Side-chain edits to a nanobody against 5-carboxymethyl-2-hydroxymuconate isomerase

A lysine projects from a helix at the modelled binding site on 5-carboxymethyl-2-hydroxymuconate isomerase from Gammaproteobacteria, with acidic side chains nearby. A nanobody was edited against this site. All structures and outcomes came from prediction rather than measurement, and real binding may differ. Residues are numbered sequentially along each chain, not by an antibody scheme.

Target sequence: MPHCIIEYSEGLEASTAPADLINAVFQGALSSGLFTEPDIKTRALCYKHYQTGSKQQEFVHVTLKILSGRTIEQRSDLSEAVLKGLQVIELSDVSLTVEVCNMEKYSYAKAVQ

Starting nanobody: QVQLVESGGGLVQAGGSLRLSCAASRSDVEFLRMGWYRQAPGKQRELVADIYYGGLTDYADSVKGRFTIARDNAKNTAYLQMNSLKPEDTAVYYCNARKLFRGRDELWGQGTQVTVSS

Predicted complex (target, then binder):
Amino acid sequence: MPHCIIEYSEGLEASTAPADLINAVFQGALSSGLFTEPDIKTRALCYKHYQTGSKQQEFVHVTLKILSGRTIEQRSDLSEAVLKGLQVIELSDVSLTVEVCNMEKYSYAKAVQ
Amino acid sequence: QVQLVESGGGLVQAGGSLRLSCAASRSDVEFLRMGWYRQAPGKQRELVADIYYGGLTDYADSVKGRFTIARDNAKNTAYLQMNSLKPEDTAVYYCNARKLFRGRDELWGQGTQVTVSS
Repeated sequence: MPHCIIEYSEGLEASTAPADLINAVFQGALSSGLFTEPDIKTRALCYKHYQTGSKQQEFVHVTLKILSGRTIEQRSDLSEAVLKGLQVIELSDVSLTVEVCNMEKYSYAKAVQ
Repeated sequence: QVQLVESGGGLVQAGGSLRLSCAASRSDVEFLRMGWYRQAPGKQRELVADIYYGGLTDYADSVKGRFTIARDNAKNTAYLQMNSLKPEDTAVYYCNARKLFRGRDELWGQGTQVTVSS
């Protein structure tokens, strides 16, 4: 069950709708070949206060929380596909980063009501 | 061993259409992404379009609105529909693919000539 968590700098809202970031990450995760469409949960959080080195570069950072058991190659395919999804938006002067984190399988609980 | 089998090139008049195909020689290999690069004489090879396993697509600015890439994962095949062809589209078109899950090996087709006459 991938939880796709987008953190982005507020300055991006001048040129990019947060919904476009959410869709890009969703399409990237879907395109990785690891997940079925209904399992992908994508959301975004805006940061008003940030510093990126000595300059104020805008950023998008995506954390992909997935159940443990995938290989390094599977996780690398996932991060590549999600980064590609963001790049299709053609954002300018922005730092784009994607990481994949394992969630412990036996402590994960889910219900659909 | 997996090979990419390309087809669909040829000679066409400006304004015409062609459809390129790229199929894997084996059905037991899947690809994270498939796509086309092209190389005109004296120029560097450039990306034309690519498509990821789940359908995410990207296009070079010079072909947006004229070319459409699609893939059939069951047939392990990608298609490039090229409409409104221009003489500037004349090039050798190379199918490219990267394997899903098993390393980052990239495969290249042998290339298909597309010639657009005015």

In the starting model, the binder's CDR2 surrounded that lysine, Lys84, while Arg33 in CDR1 and Arg98 in CDR3 paired with the target's Glu80. Arg98 also reached target Asp77. Every edit below was made in the binder.

Step 1. The edits were tyrosine 52 to phenylalanine and leucine 56 to isoleucine in CDR2, and leucine 100 to proline in CDR3. On the target, Tyr52 had rested against Ser31, Ala81 and Lys84 and hydrogen-bonded to Glu80. Leu56 had contacted Ser31, Lys84 and Gly85, and Leu100 had grazed Ser32 and Asp77. The predicted complex appeared far less stable than the starting one. No reliable pose emerged, and no single edit could be blamed.

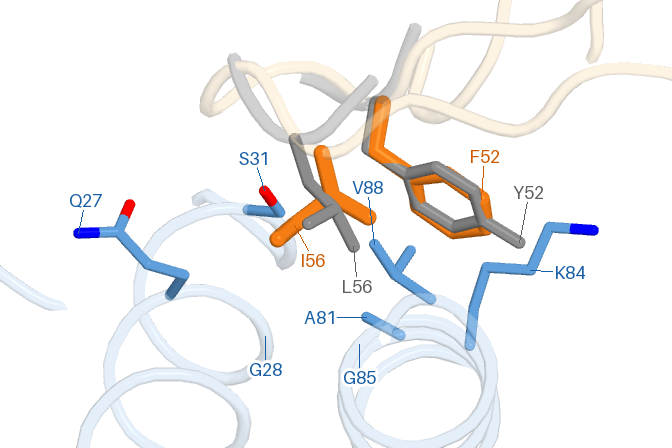
Edits at binder positions 52 and 56 near target Ser31, Ala81 and Lys84, with old side chains gray, new ones orange and target residues blue. Each close-up shows one of several predicted models, with close polar atoms joined by dashes; the description keeps to bonds found in a majority of the models.

Step 2. The edit was glycine 55 to valine, at a CDR2 position that had only brushed target Ser31. The predicted outcome was a large loss of binding, with no dependable pose. The loop may need glycine's backbone freedom here, or lack room for a side chain.

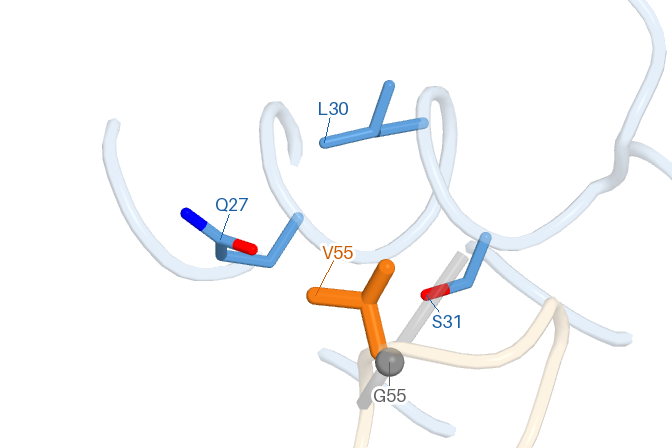
Glycine 55 to valine, beside target Gln27, Leu30 and Ser31.

Step 3. The edits were tyrosine 52 to histidine, glycine 54 to threonine and glycine 55 to lysine. Tyr52 had lain against the target's Lys84 helix, and both glycines had skimmed target Ser31. The binder was predicted to bind far worse than the best design so far. Its placement was uncertain, possibly because the CDR2 turn had lost both flexible residues.

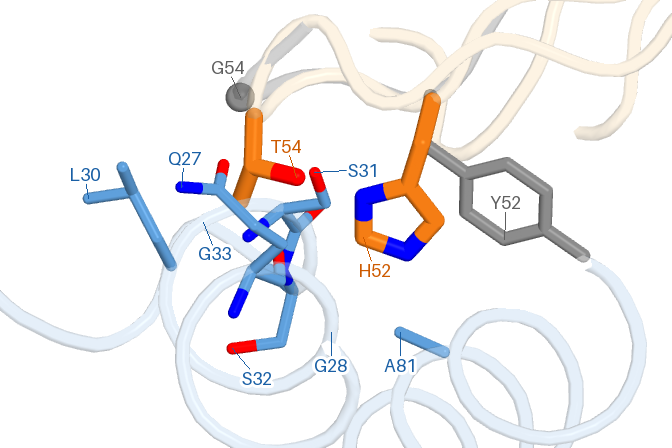
Tyrosine 52 to histidine and glycine 54 to threonine, near target Leu30, Ser31 and Ala81.

Step 4. The edits, all in CDR2, were tyrosine 52 to threonine, tyrosine 53 to asparagine and threonine 57 to lysine. On the target, the two rings had covered Ala81, Lys84, Ser31 and Gly33, and Thr57 had lightly touched Val88. Predicted binding declined steeply, and no clear pose was found. Replacing two aromatic rings with small polar groups may have removed too much packing surface.

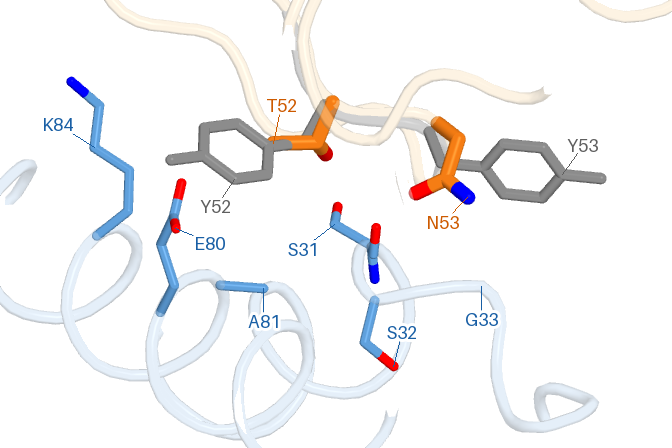
Tyrosine 52 to threonine and tyrosine 53 to asparagine, near target Gly33, Ala81 and Lys84.

Step 5. The edits were tyrosine 52 to phenylalanine, tyrosine 53 to proline and, in CDR3, lysine 99 to histidine. The tyrosines had met target Glu80 and Gly33, respectively, and Lys99 had made marginal contact with target Asp77. In the prediction, the set appeared to compromise binding severely. The binder had no settled position. Proline may have distorted CDR2, though its effect was not isolated.

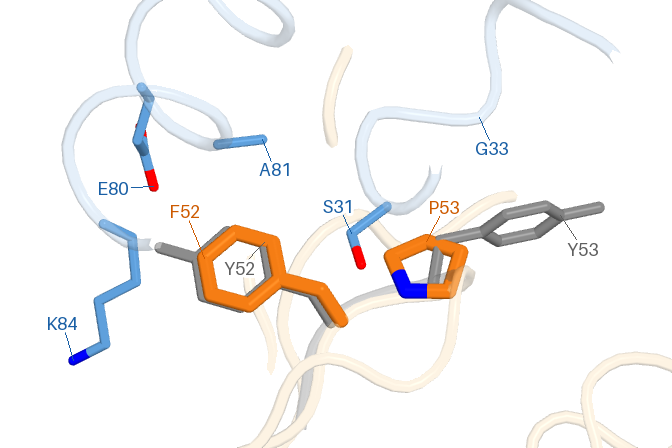
Tyrosine 52 to phenylalanine and tyrosine 53 to proline, near target Gly33, Glu80 and Lys84.

Step 6. The edit was lysine 99 to glutamate, at the fringe of target Asp77. This variant was expected to bind much less tightly than the best design so far, and it gave no credible pose. So faint a contact did not explain the loss, although reversing a charge near an acidic patch could have contributed.

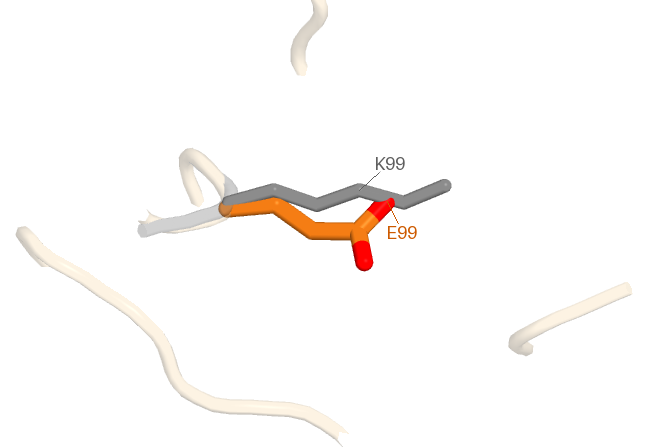
Lysine 99 to glutamate, with no target residue close enough to be drawn.

Step 7. The edits were glycine 55 to isoleucine and, in CDR3, lysine 99 to leucine and arginine 104 to leucine. The old residues had grazed target Ser31, Asp77 and Ser76, respectively. The modelled complex appeared much less stable, and its arrangement was unresolved. Judging from step 2, the branched side chain at position 55 may have been enough to cause this.

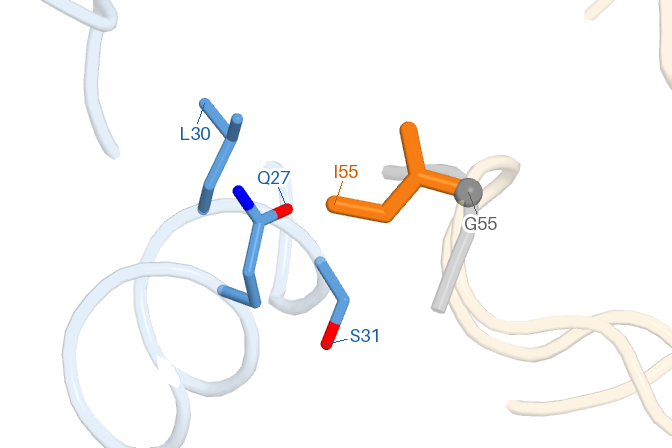
Glycine 55 to isoleucine, beside target Gln27, Leu30 and Ser31.

Step 8. The edits were tyrosine 53 to proline, glycine 54 to alanine and aspartate 58 to glycine. On the target, Tyr53 had covered Gly33, Gly54 had brushed Leu30 and Ser31, and Asp58 had rested on Val88 and formed a salt bridge with Lys84. The computed outcome was a heavy loss of binding, without a trustworthy pose. An altered CDR2 turn or the loss of a polar partner for Lys84 could have been responsible.

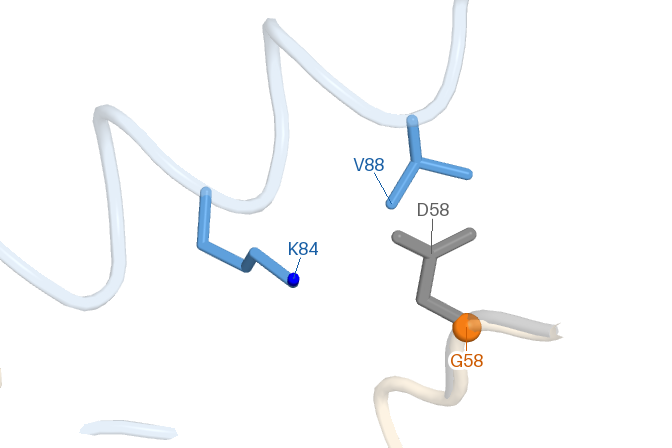
Aspartate 58 to glycine, beside target Lys84 and Val88.

Step 9. The edit was aspartate 50 to glutamate, at a CDR2 position that had formed a salt bridge with target Lys84. The binder was predicted to bind better than the starting design, and the edit was carried forward. Glu50 kept the bridge, and binder Phe101 gained packing against target Gly33. The longer acid may have let the binder sit more favorably.

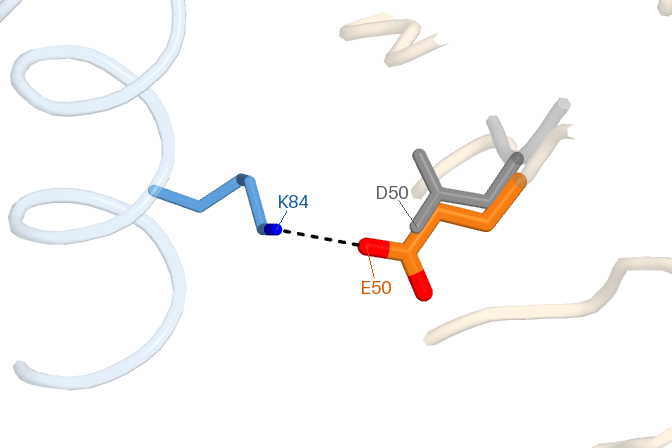
Aspartate 50 to glutamate, beside target Lys84.

Step 10. The edits were aspartate 58 to serine and, in CDR3, phenylalanine 101 to tyrosine and arginine 104 to lysine. Asp58 had paired with target Lys84, and Arg104 had held no steady contact. Phe101 had lain among target Gly33, Leu34, Gln74 and Asp77. Predicted binding was about unchanged, and the edits were not kept. Tyr101 added hydrogen bonds to the target backbone at Ser32, Gly33 and Leu34, and Lys104 paired with target Glu80. Losing the salt bridge at position 58 may have offset these gains.

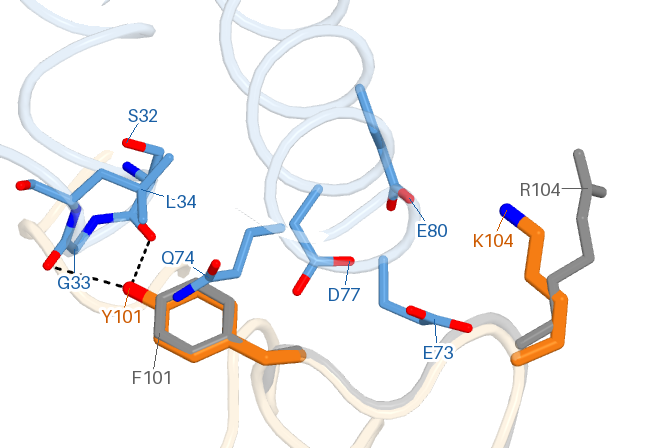
Phenylalanine 101 to tyrosine and arginine 104 to lysine, near target Ser32, Gly33, Leu34 and Glu80.

Step 11. The edits were tyrosine 52 to histidine, glycine 54 to serine and phenylalanine 101 to proline. Tyr52 and Gly54 had bordered target Ser31, and Phe101 had packed on target Leu34 and Gln74 while its backbone hydrogen-bonded to Asp77. Together the edits appeared to weaken predicted binding greatly, leaving no convincing pose. Proline has neither an aromatic ring nor a backbone NH, which may have mattered alongside the CDR2 changes.

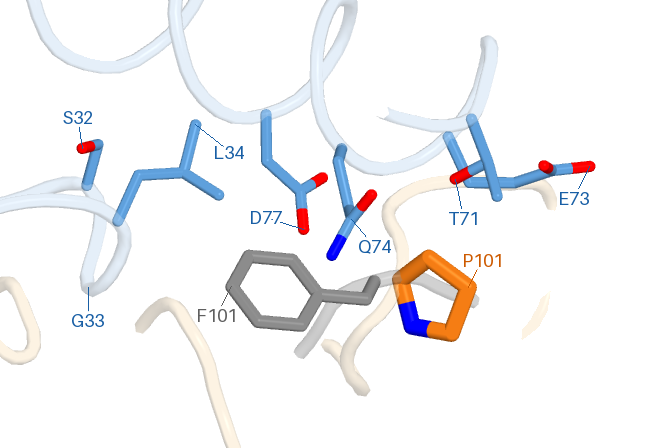
Phenylalanine 101 to proline, near target Leu34, Gln74 and Asp77.

Step 12. The edits were tyrosine 52 to tryptophan, phenylalanine 101 to tyrosine and arginine 104 to lysine. Tyr52 had hydrogen-bonded to target Glu80, Phe101 had packed beside target Gly33, and Arg104 had lacked a lasting partner. This variant was expected to bind more tightly than the best design so far, and all three edits were kept. Trp52 packed on target Glu80, Ala81 and Lys84 without the hydrogen bond. Tyr101 made the backbone bonds seen in step 10, while Lys104 only grazed the target. The broader ring and added bonds plausibly helped, but this variant also retained Asp58, so comparison with step 10 did not isolate tryptophan.

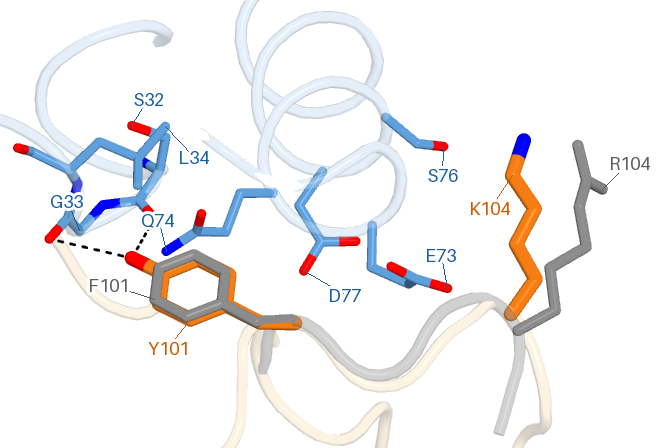
Phenylalanine 101 to tyrosine and arginine 104 to lysine, near target Ser32, Gly33, Leu34 and Asp77.

Step 13. The edits were threonine 57 to aspartate and, in CDR3, leucine 100 to phenylalanine and glycine 103 to threonine. On the target, Thr57 had skimmed Val88, Leu100 had brushed Ser32 and Asp77, and Gly103 had grazed Glu73. The predicted complex appeared far less stable than that of the best design so far. Phe100 packed on target Gly33, and Tyr101 lost all three hydrogen bonds to that loop's backbone. The new ring may have displaced the tyrosine, though Thr103 could also have reshaped CDR3.

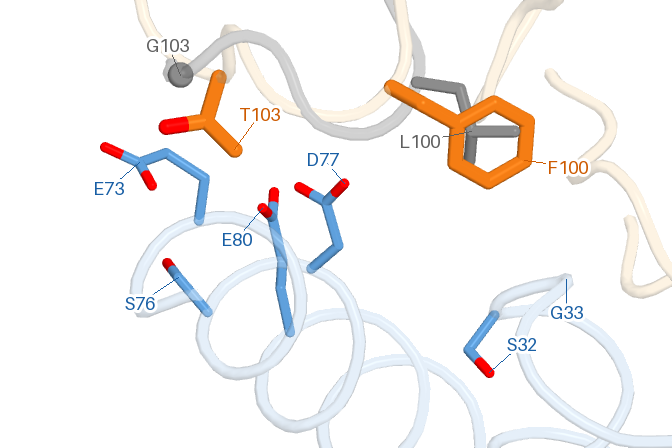
Leucine 100 to phenylalanine and glycine 103 to threonine, near target Ser32, Gly33 and Asp77.

Step 14. The edits were arginine 33 to serine, tyrosine 53 to glycine and glycine 55 to glutamate. Arg33 had paired with target Glu80, Tyr53 had covered target Gly33, and Gly55 had bordered target Ser31. The predicted outcome was a large loss of binding, with no reliable pose. This fitted the earlier results at positions 53 and 55 but did not separate the causes.

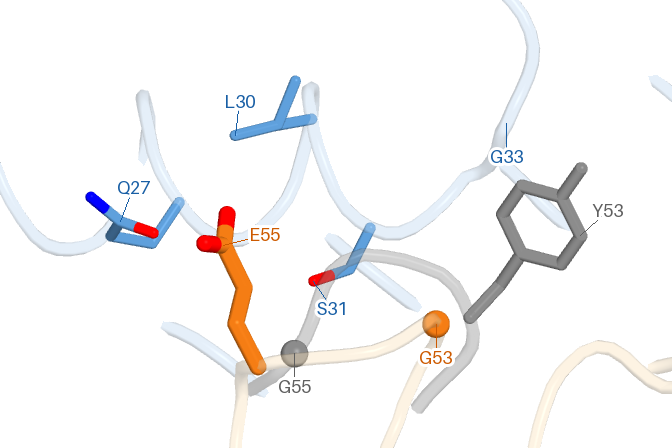
Glycine 55 to glutamate and tyrosine 53 to glycine, near target Leu30, Ser31 and Gly33.

Step 15. The edits were arginine 33 to phenylalanine, glutamate 50 back to aspartate and aspartate 58 to serine. Arg33 had formed a salt bridge with target Glu80, and both acids with target Lys84. The binder was predicted to bind better than the best design so far, and the edits were carried forward. Asp50 kept the bridge to Lys84, and Ser58 hydrogen-bonded to the same lysine. Phe33 made no steady contact, but binder Lys104 now paired with Glu80, perhaps compensating for the arginine. Binder Leu56 lost its contacts with target Ser31 and Gly85. These exchanges did not clearly explain the gain.

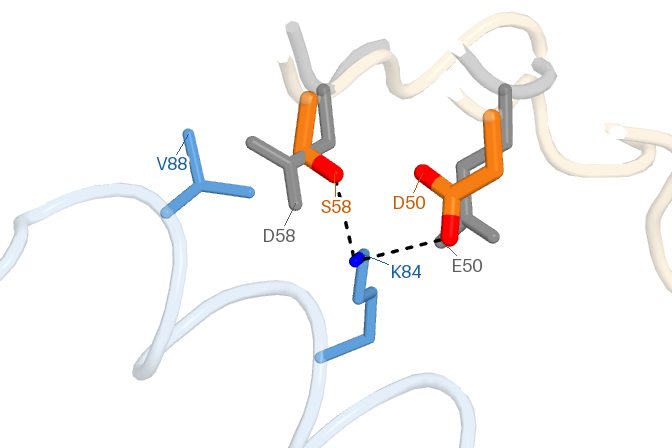
Aspartate 58 to serine and glutamate 50 to aspartate, beside target Lys84 and Val88.

Step 16. The edit was glycine 54 to asparagine, where the glycine had lightly touched target Ser31. Predicted binding declined sharply, no dependable pose was found, and the edit was discarded. As at position 55, the turn probably needed glycine's flexibility or small size.

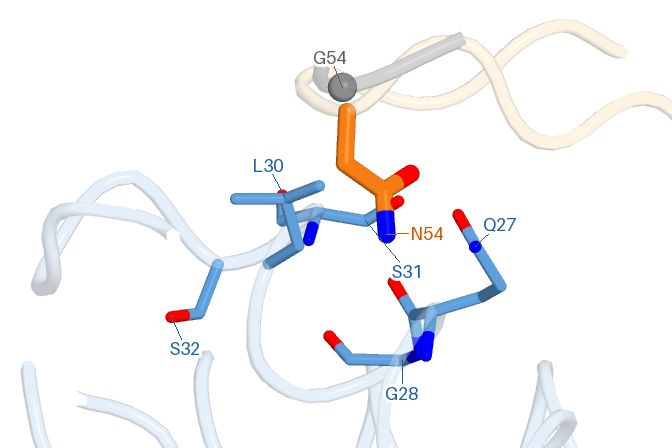
Glycine 54 to asparagine, near target Gln27, Leu30 and Ser31.

The best design overall came from step 15. It had a confidently modelled interface and was predicted to bind far better than the start, from which it differed by Phe33, Trp52, Ser58, Tyr101 and Lys104.

Final nanobody: QVQLVESGGGLVQAGGSLRLSCAASRSDVEFLFMGWYRQAPGKQRELVADIWYGGLTSYADSVKGRFTIARDNAKNTAYLQMNSLKPEDTAVYYCNARKLYRGKDELWGQGTQVTVSS

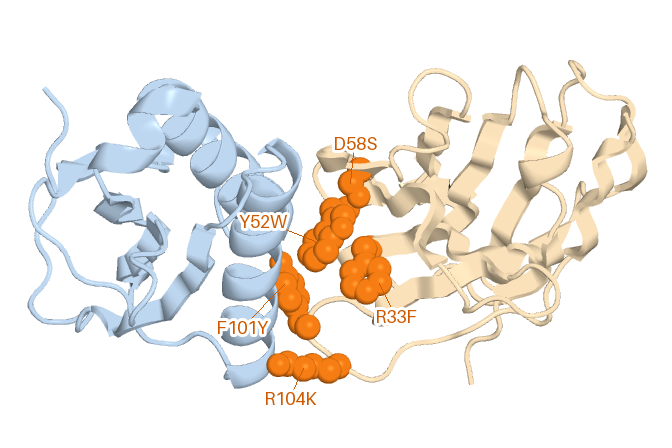
The whole final complex, with the target pale blue, the binder pale orange and side chains that differ from the start as orange spheres.

The predictions favored a binder that enclosed target Lys84 with an acid at position 50, a large aromatic ring at 52, leucine at 56 and a polar partner at 58. On the acidic side, they favored positive residues at binder positions 98 and 104 facing target Glu80, with Arg33 dispensable in that setting. The target loop from Ser32 to Leu34 suited binder Tyr53 for packing and Tyr101 for both packing and hydrogen bonds to its backbone. Binder Lys64 retained a salt bridge with target Glu90 at the edge of the site.

The predictions disfavored replacing binder Gly54, Gly55 or Lys99, despite their faint contacts: each gave a large loss in the one substitution tested alone. Proline in the contacting loops, small residues at 52 or 53, and a ring at 100 also accompanied large predicted losses, though only in combination with other edits.